The target was a head-tail adaptor protein from an unclassified Brevundimonas: MPGAGELRNRVRFDQRGEDDNGDPLGDWEPGKTVWTQVKWLRGSEAAVSQRLEGKQPVALVIRTSAAARLIGPGFRAVAISGRDVVAGTEFNITAVSPAKEAGFIDILAVAGQAAG

The starting binder was a nanobody, numbered sequentially along its chain: QVQLVESGGGLVQAGGSLRLSCAASGRTSSIRVTGWFRQAPGKEREIVGAIRLLSESTYYADSVRGRVTISRDYAQNTVYLQMNSLKPEDTAVYYCAAERRYSRRPFTSESDYAYWGQGTQVTVSS

The two are predicted to dock like this:
């Protein structure tokens, strides 16, 4: 496992239940806390636009696993600890894609807003 | 919309081990907790243990403490009940049950679960 250098933040991925129509149901269920690389996305026109709207775009990179492949837009992420995050920061997940590097998943999210 | 099927029951000698399986089909991604219950002849159905599928945190009833382990297999959408050091009083029909709602409260009551399997018989002989 790559635990060196890059994956140095602890981030918890929570899921919300859904009713028969797929709408949110109930509170966030706390999930697993995993080692995560946090890449604050800056310098692009899209990233600047989101920051002007009070949004902070990020990429959360984690190692793939059967559990990790379940993460999607119905999840949120919560910073637990780490050198690149403020504990308690919430991230609303917007997309998930395979990372360019094999064995990893890129989770696109937005920080600075209440999850919900 | 969620179907559960238990398997792995049978006859086993006291002191032996047995692994039960609870295979889920249908909308399995909506399941938040899976519980194992058992009912011995002439007794009320009682919880054995439960697992929260997202965190994999587990609960075990005192009567089986230290002798059982509940786990999940993501690829097969299956939850296992591993039972060790089996005793004749473990003889029962074992049921798996599932619930789609999350709650911080323990899921230790039958009424906490909406979906139930048909059960598998476990018989422990002397």

The site combined target strands (Q15, E18, K32), loops (R16, D20, E29 to G31, F75) and a helical patch (A66, A67, L70). Binder R32, L54 and Y102 gathered around target E29, while binder framework residue Y74 lay against the helix.

Nothing was measured in a lab: all structures were computed, and each effect was judged from the predicted interface. Each variant was compared with the reference, the best design up to that point.

## Variant 1

S29Q with Y102P came out behind in the prediction. The binder could no longer be placed reliably. S29, in CDR1, had only grazed target Q15, whereas Y102, in CDR3, had covered target D27 through P30. Losing that broad ring was the likelier cause, though the swaps were not separated.

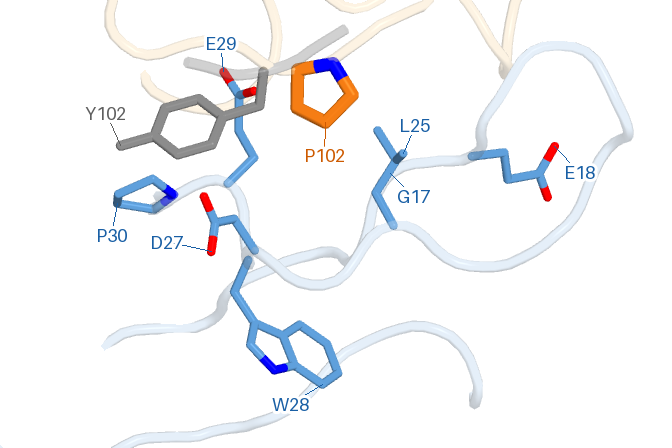
Y102P near target D27 to P30, with the old side chain gray, the new one orange and target residues blue. Here and below, any dashes link polar atoms that lie close in one sampled model; the description keeps to bonds found in a majority of the models.

## Variant 2

S29A with R101G left the prediction about level. Alanine gave up a faint touch on target Q15, and CDR3 position 101 had no lasting contact before or after. Neither original side chain seemed essential in this pose, and the reference stayed.

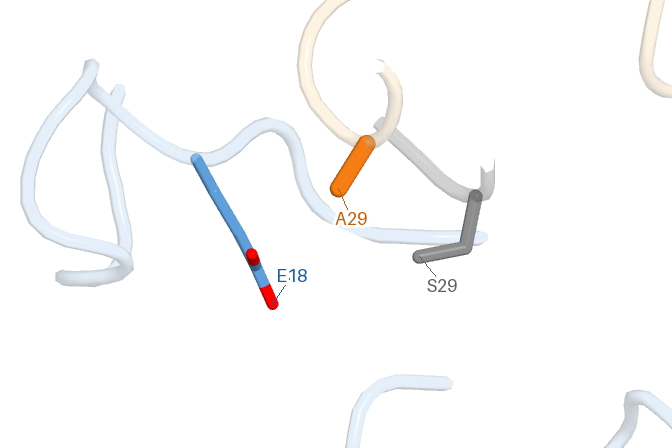
S29A beside target E18.

## Variant 3

The CDR1 swaps R27K and R32K finished behind the reference. Position 27 lost its light contact with target E18 to D20. Binder K32 kept the salt bridge to target E29 and hydrogen-bonded to Q15, but lost arginine's packing there and its bond to the R16 backbone. Arginine's broad, branched tip may serve several partners better than lysine's single amine.

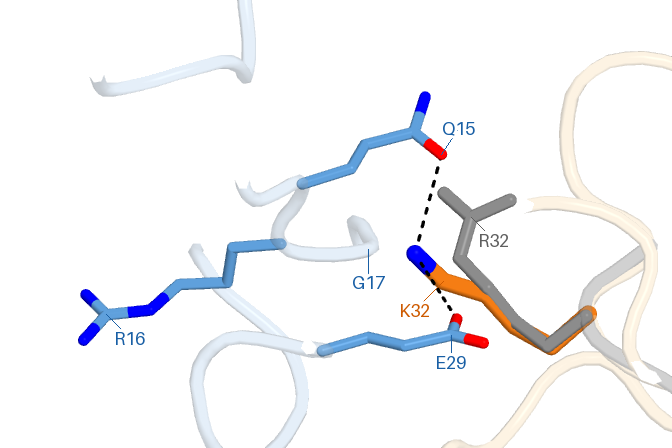
R32K with target Q15, R16, G17 and E29.

## Variant 4

With R27D and Y102N, the prediction fell far behind. No dependable pose emerged. Aspartate put negative charge where arginine had skirted the acidic target E18, D19 and D20, and asparagine removed the ring lying across target D27 to P30. Either could have hurt.

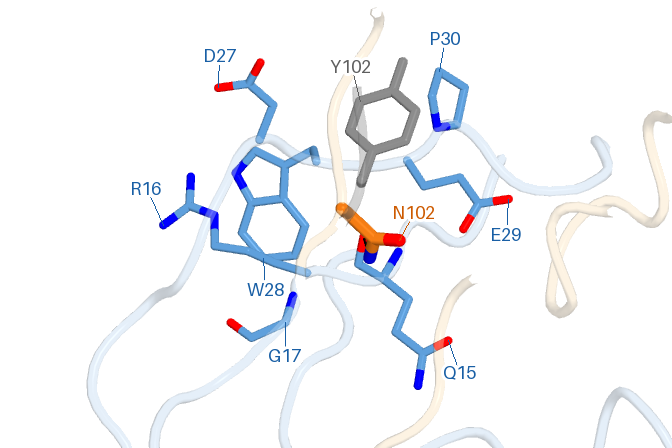
Y102N with target Q15 to G17 and D27 to P30.

## Variant 5

R32L with L54P came out far behind, and the binder's placement became uncertain. Leucine could not reproduce R32's hydrogen bond or salt bridge. In CDR2, proline replaced a leucine nestled against target Q15, E29, G31 and F75, and may also have strained the loop.

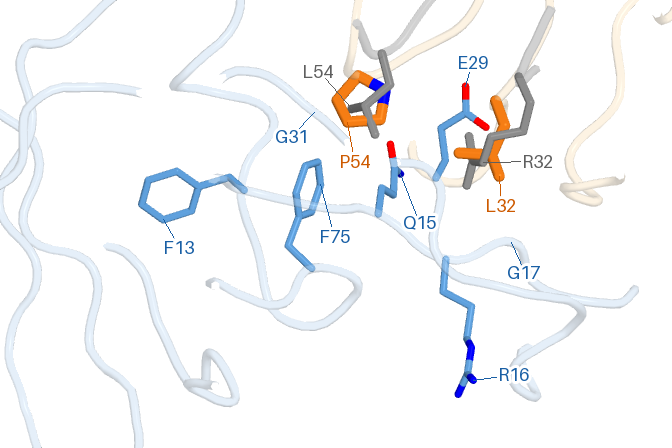
R32L and L54P amid target Q15, R16, E29, G31 and F75.

## Variant 6

The prediction put S55P with Y102M far behind, without a trustworthy pose. Binder S55 had rested on target G31, where proline would restrict the CDR2 backbone. Methionine at 102 was hydrophobic but lacked tyrosine's flat face.

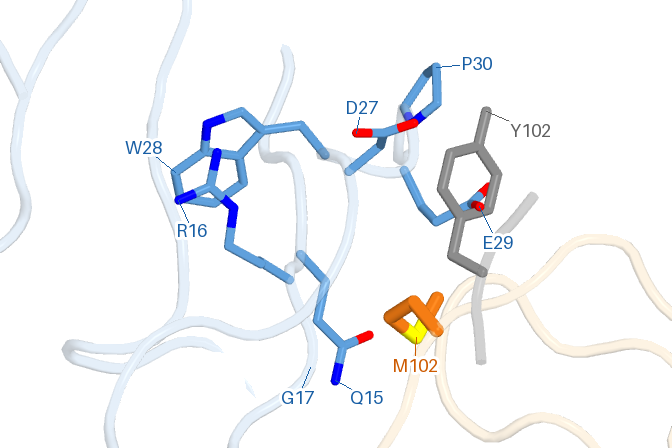
Y102M near target Q15 to G17 and D27 to P30.

## Variant 7

S55D with Y102K landed far behind, again with no settled pose. Aspartate brought charge to the contact with target G31. Lysine might seem suited to the acidic target D27 and E29, but any attraction did not rescue this pair.

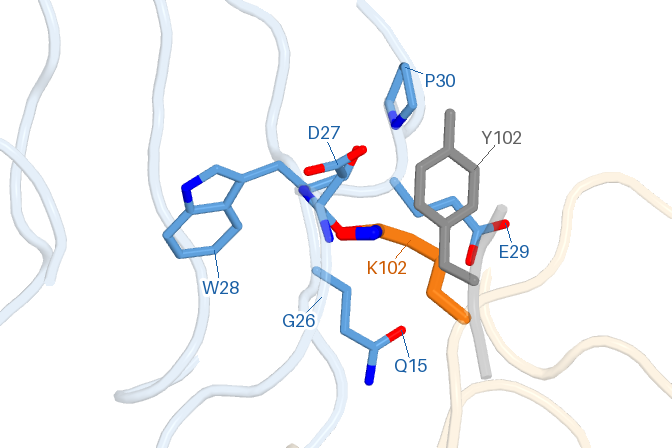
Y102K with target Q15 and G26 to P30.

## Variant 8

E56D alone came out behind. This CDR2 glutamate had leaned on target K32 and formed a salt bridge with it, while aspartate only brushed it. The charge was unchanged, suggesting that the side chain's length mattered.

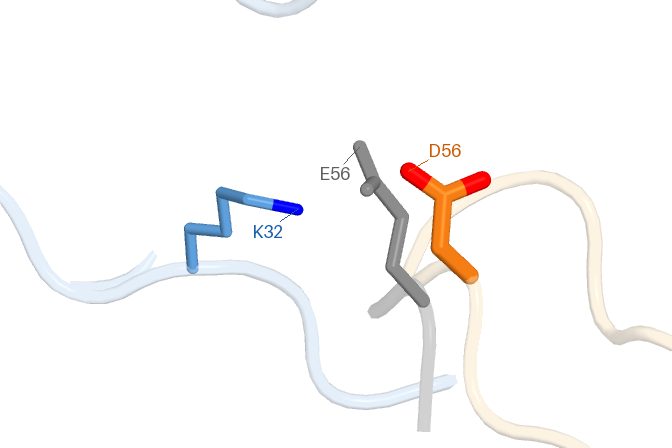
E56D opposite target K32.

## Variant 9

R27Q with R52K moved ahead in the prediction and became the reference. Binder Q27 just reached target D20, and K52, in CDR2, touched E29 as lightly as arginine had. The larger changes lay elsewhere: the backbones of binder L54 and S55 gained hydrogen bonds to target E29, R32 met target G17, and E56 stopped resting on target K32. The binder seemed to have reseated, with neither swap individually creditable.

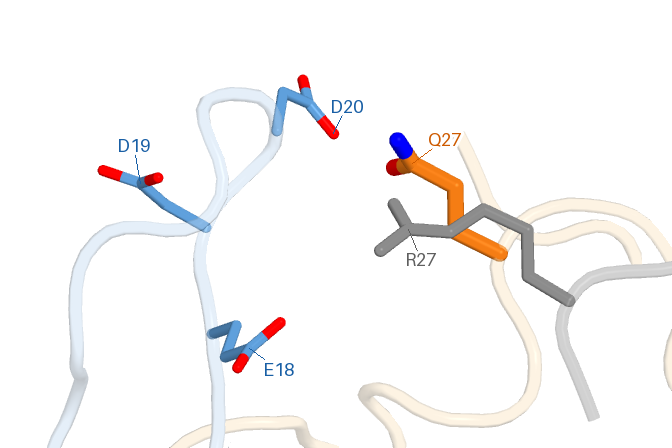
R27Q near target E18, D19 and D20.

## Variant 10

E56D with Y102F came out far behind. Position 56 had no persistent contact in either form. Phenylalanine kept tyrosine's contacts with target D27 to P30, including a backbone hydrogen bond to D27. The contacts did not explain the drop, although E56D had already been unfavorable alone.

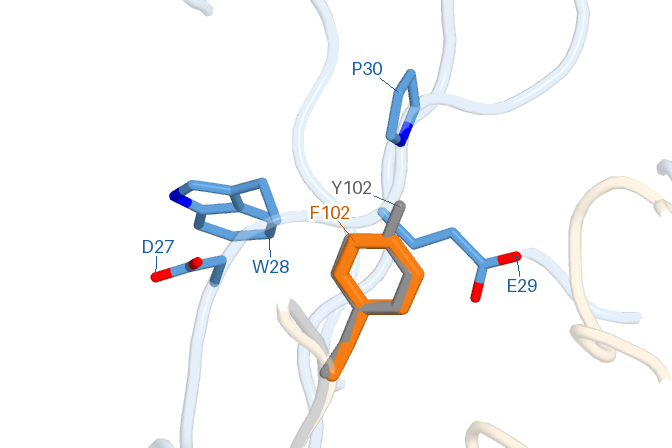
Y102F against target D27, W28, E29 and P30.

## Variant 11

S29L with L54W pulled ahead, and both were carried forward. Binder L29 only skimmed target Q15 and L70. W54 kept leucine's contacts, extended to target A67, L70 and I71, and hydrogen-bonded to the F13 backbone. Tryptophan's large ring and NH group plausibly suited this mostly hydrophobic hollow, though the swap was not tested alone. Meanwhile, binder Y102 lost its backbone bond to target D27 and its contact with P30.

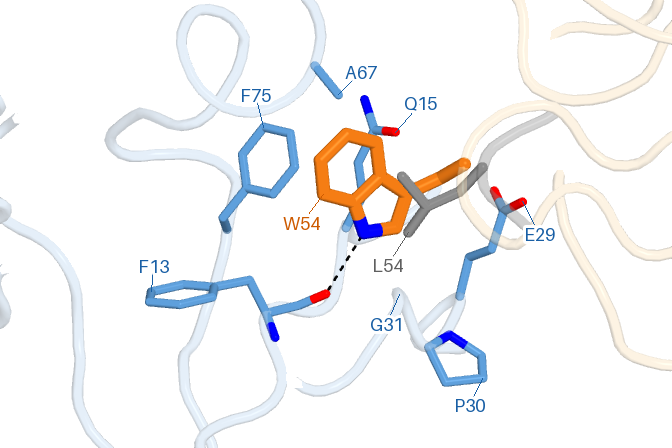
L54W among target F13, Q15, G31, A67 and F75.

## Variant 12

Y102F by itself came out ahead and joined the reference. The ring left target D27 and W28 for Q15, R16 and G17, while staying against E29. Binder S30 gained a hydrogen bond to target E18, and K52 formed a salt bridge with E29 as W54 let go of that residue. Removing the hydroxyl may have let the ring settle differently. The same swap had not moved the ring in variant 10, so its effect apparently depended on the surrounding sequence.

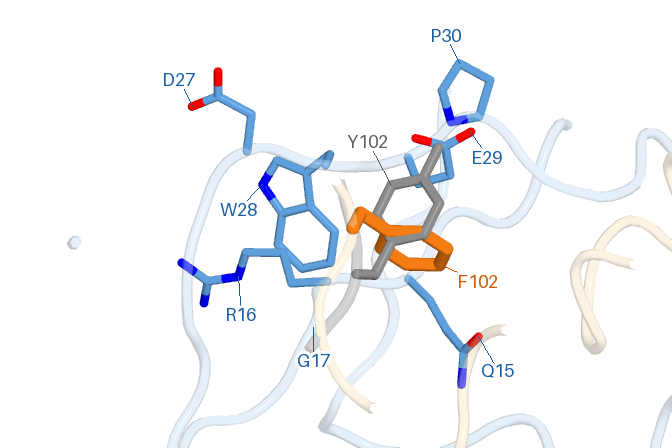
Y102F with target Q15 to G17 and D27 to P30.

## Variant 13

The CDR3 pair S103Q and F107G dropped far behind. Neither position held the target before or after, yet binder S30 lost its bond to target E18, and R32 lost its hold on R16 and E18. F107 may have supported the loop from within, making this an indirect effect.

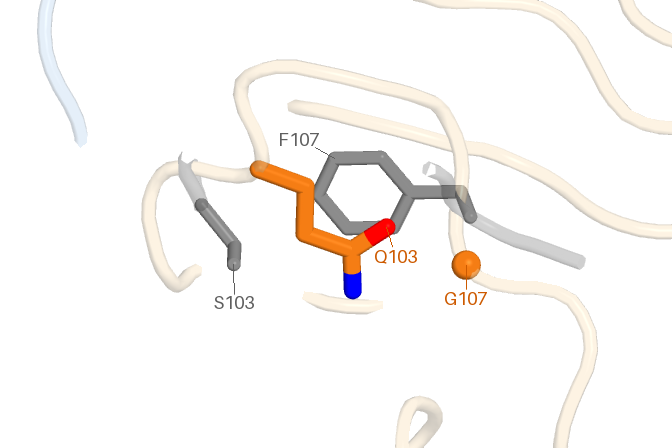
S103Q and F107G, with no target residue close enough to draw.

## Variant 14

W54I with F102N came out far behind, leaving no credible pose. Isoleucine lacked the bulk and hydrogen-bond donor that W54 had offered the hollow by target F13. Asparagine removed the ring against target Q15 to G17 and E29. Their separate costs were unknown.

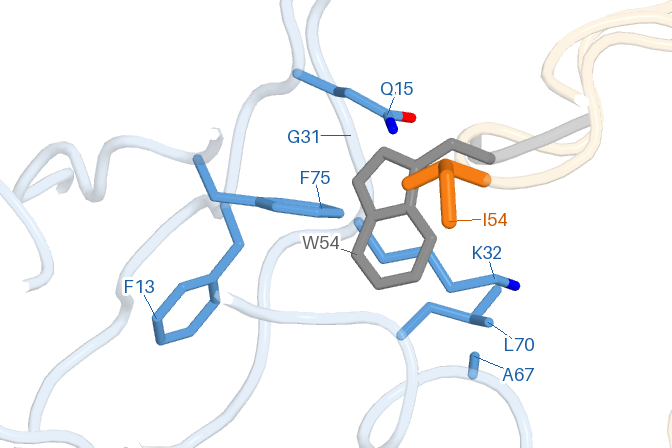
W54I with target F13, Q15, A67, L70 and F75.

## Variant 15

S30N with R100L ended up behind. Binder S30 had hydrogen-bonded to target E18, while R100, in CDR3, had lain along E18 and D19 and bonded to their backbones. Neither replacement kept a regular contact, and R32's hold on target Q15, R16 and E18 also loosened. Leucine was probably a poor match for this acidic stretch.

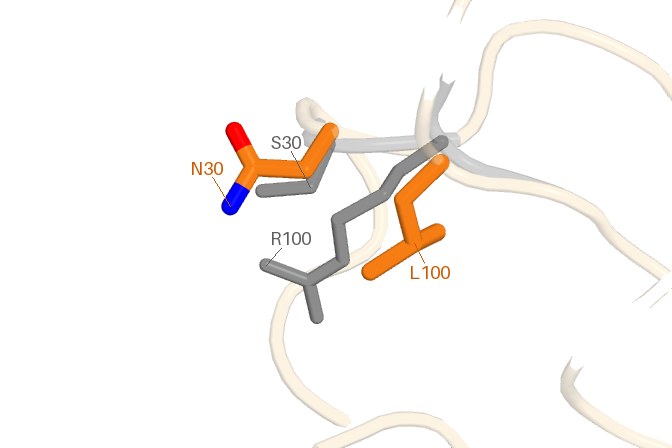
S30N and R100L, with the old binder laid onto the new pose and no target residue near enough to draw.

## Variant 16

E56D, on the current reference, came out far behind. Both glutamate and aspartate formed a salt bridge with target K32, so the contacts offered no clear explanation. Every variant containing this swap had fallen behind, whether or not the bridge survived.

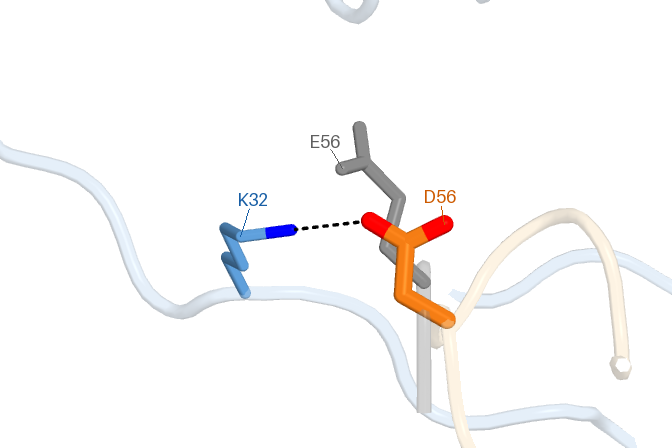
E56D beside target K32.

## The resulting design

The best design was variant 12, carrying R27Q, S29L, R52K, L54W and Y102F. It came out far ahead of the start, with a confidently predicted interface: QVQLVESGGGLVQAGGSLRLSCAASGQTLSIRVTGWFRQAPGKEREIVGAIKLWSESTYYADSVRGRVTISRDYAQNTVYLQMNSLKPEDTAVYYCAAERRFSRRPFTSESDYAYWGQGTQVTVSS

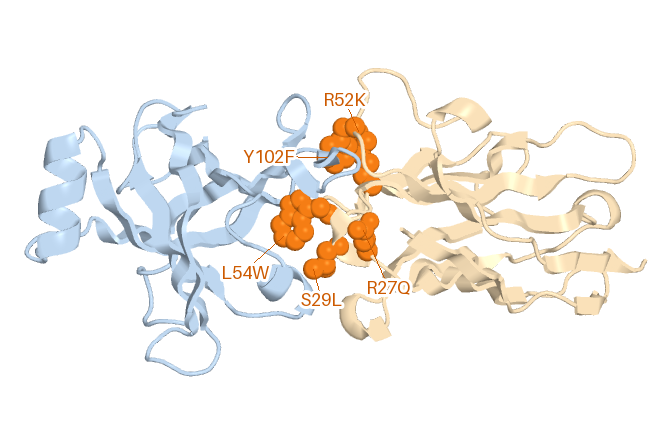
The whole final complex, with the target pale blue, the binder pale orange and side chains that differ from the start as orange spheres.

The predictions favored two aromatic anchors on the binder: tryptophan at 54, reaching target F13, the helical patch and F75, and phenylalanine at 102, against target Q15 to G17 and E29. Binder Y74 also covered the helix, and S55 lay on target G31.

Around these, the favored design met the target's acidic residues with polar or positive side chains: binder S30 and R32 at target E18, R100 along E18 and D19, R101 at D20, and K52 at E29. Opposite target K32, glutamate at binder position 56 was consistently preferred to aspartate.

The predictions argued against shortening E56 and, less directly because the swaps came in pairs, against losing the ring at 102, placing proline in CDR2, replacing R32 or R100, or altering S103 and F107, even though those two made no steady contact with the target.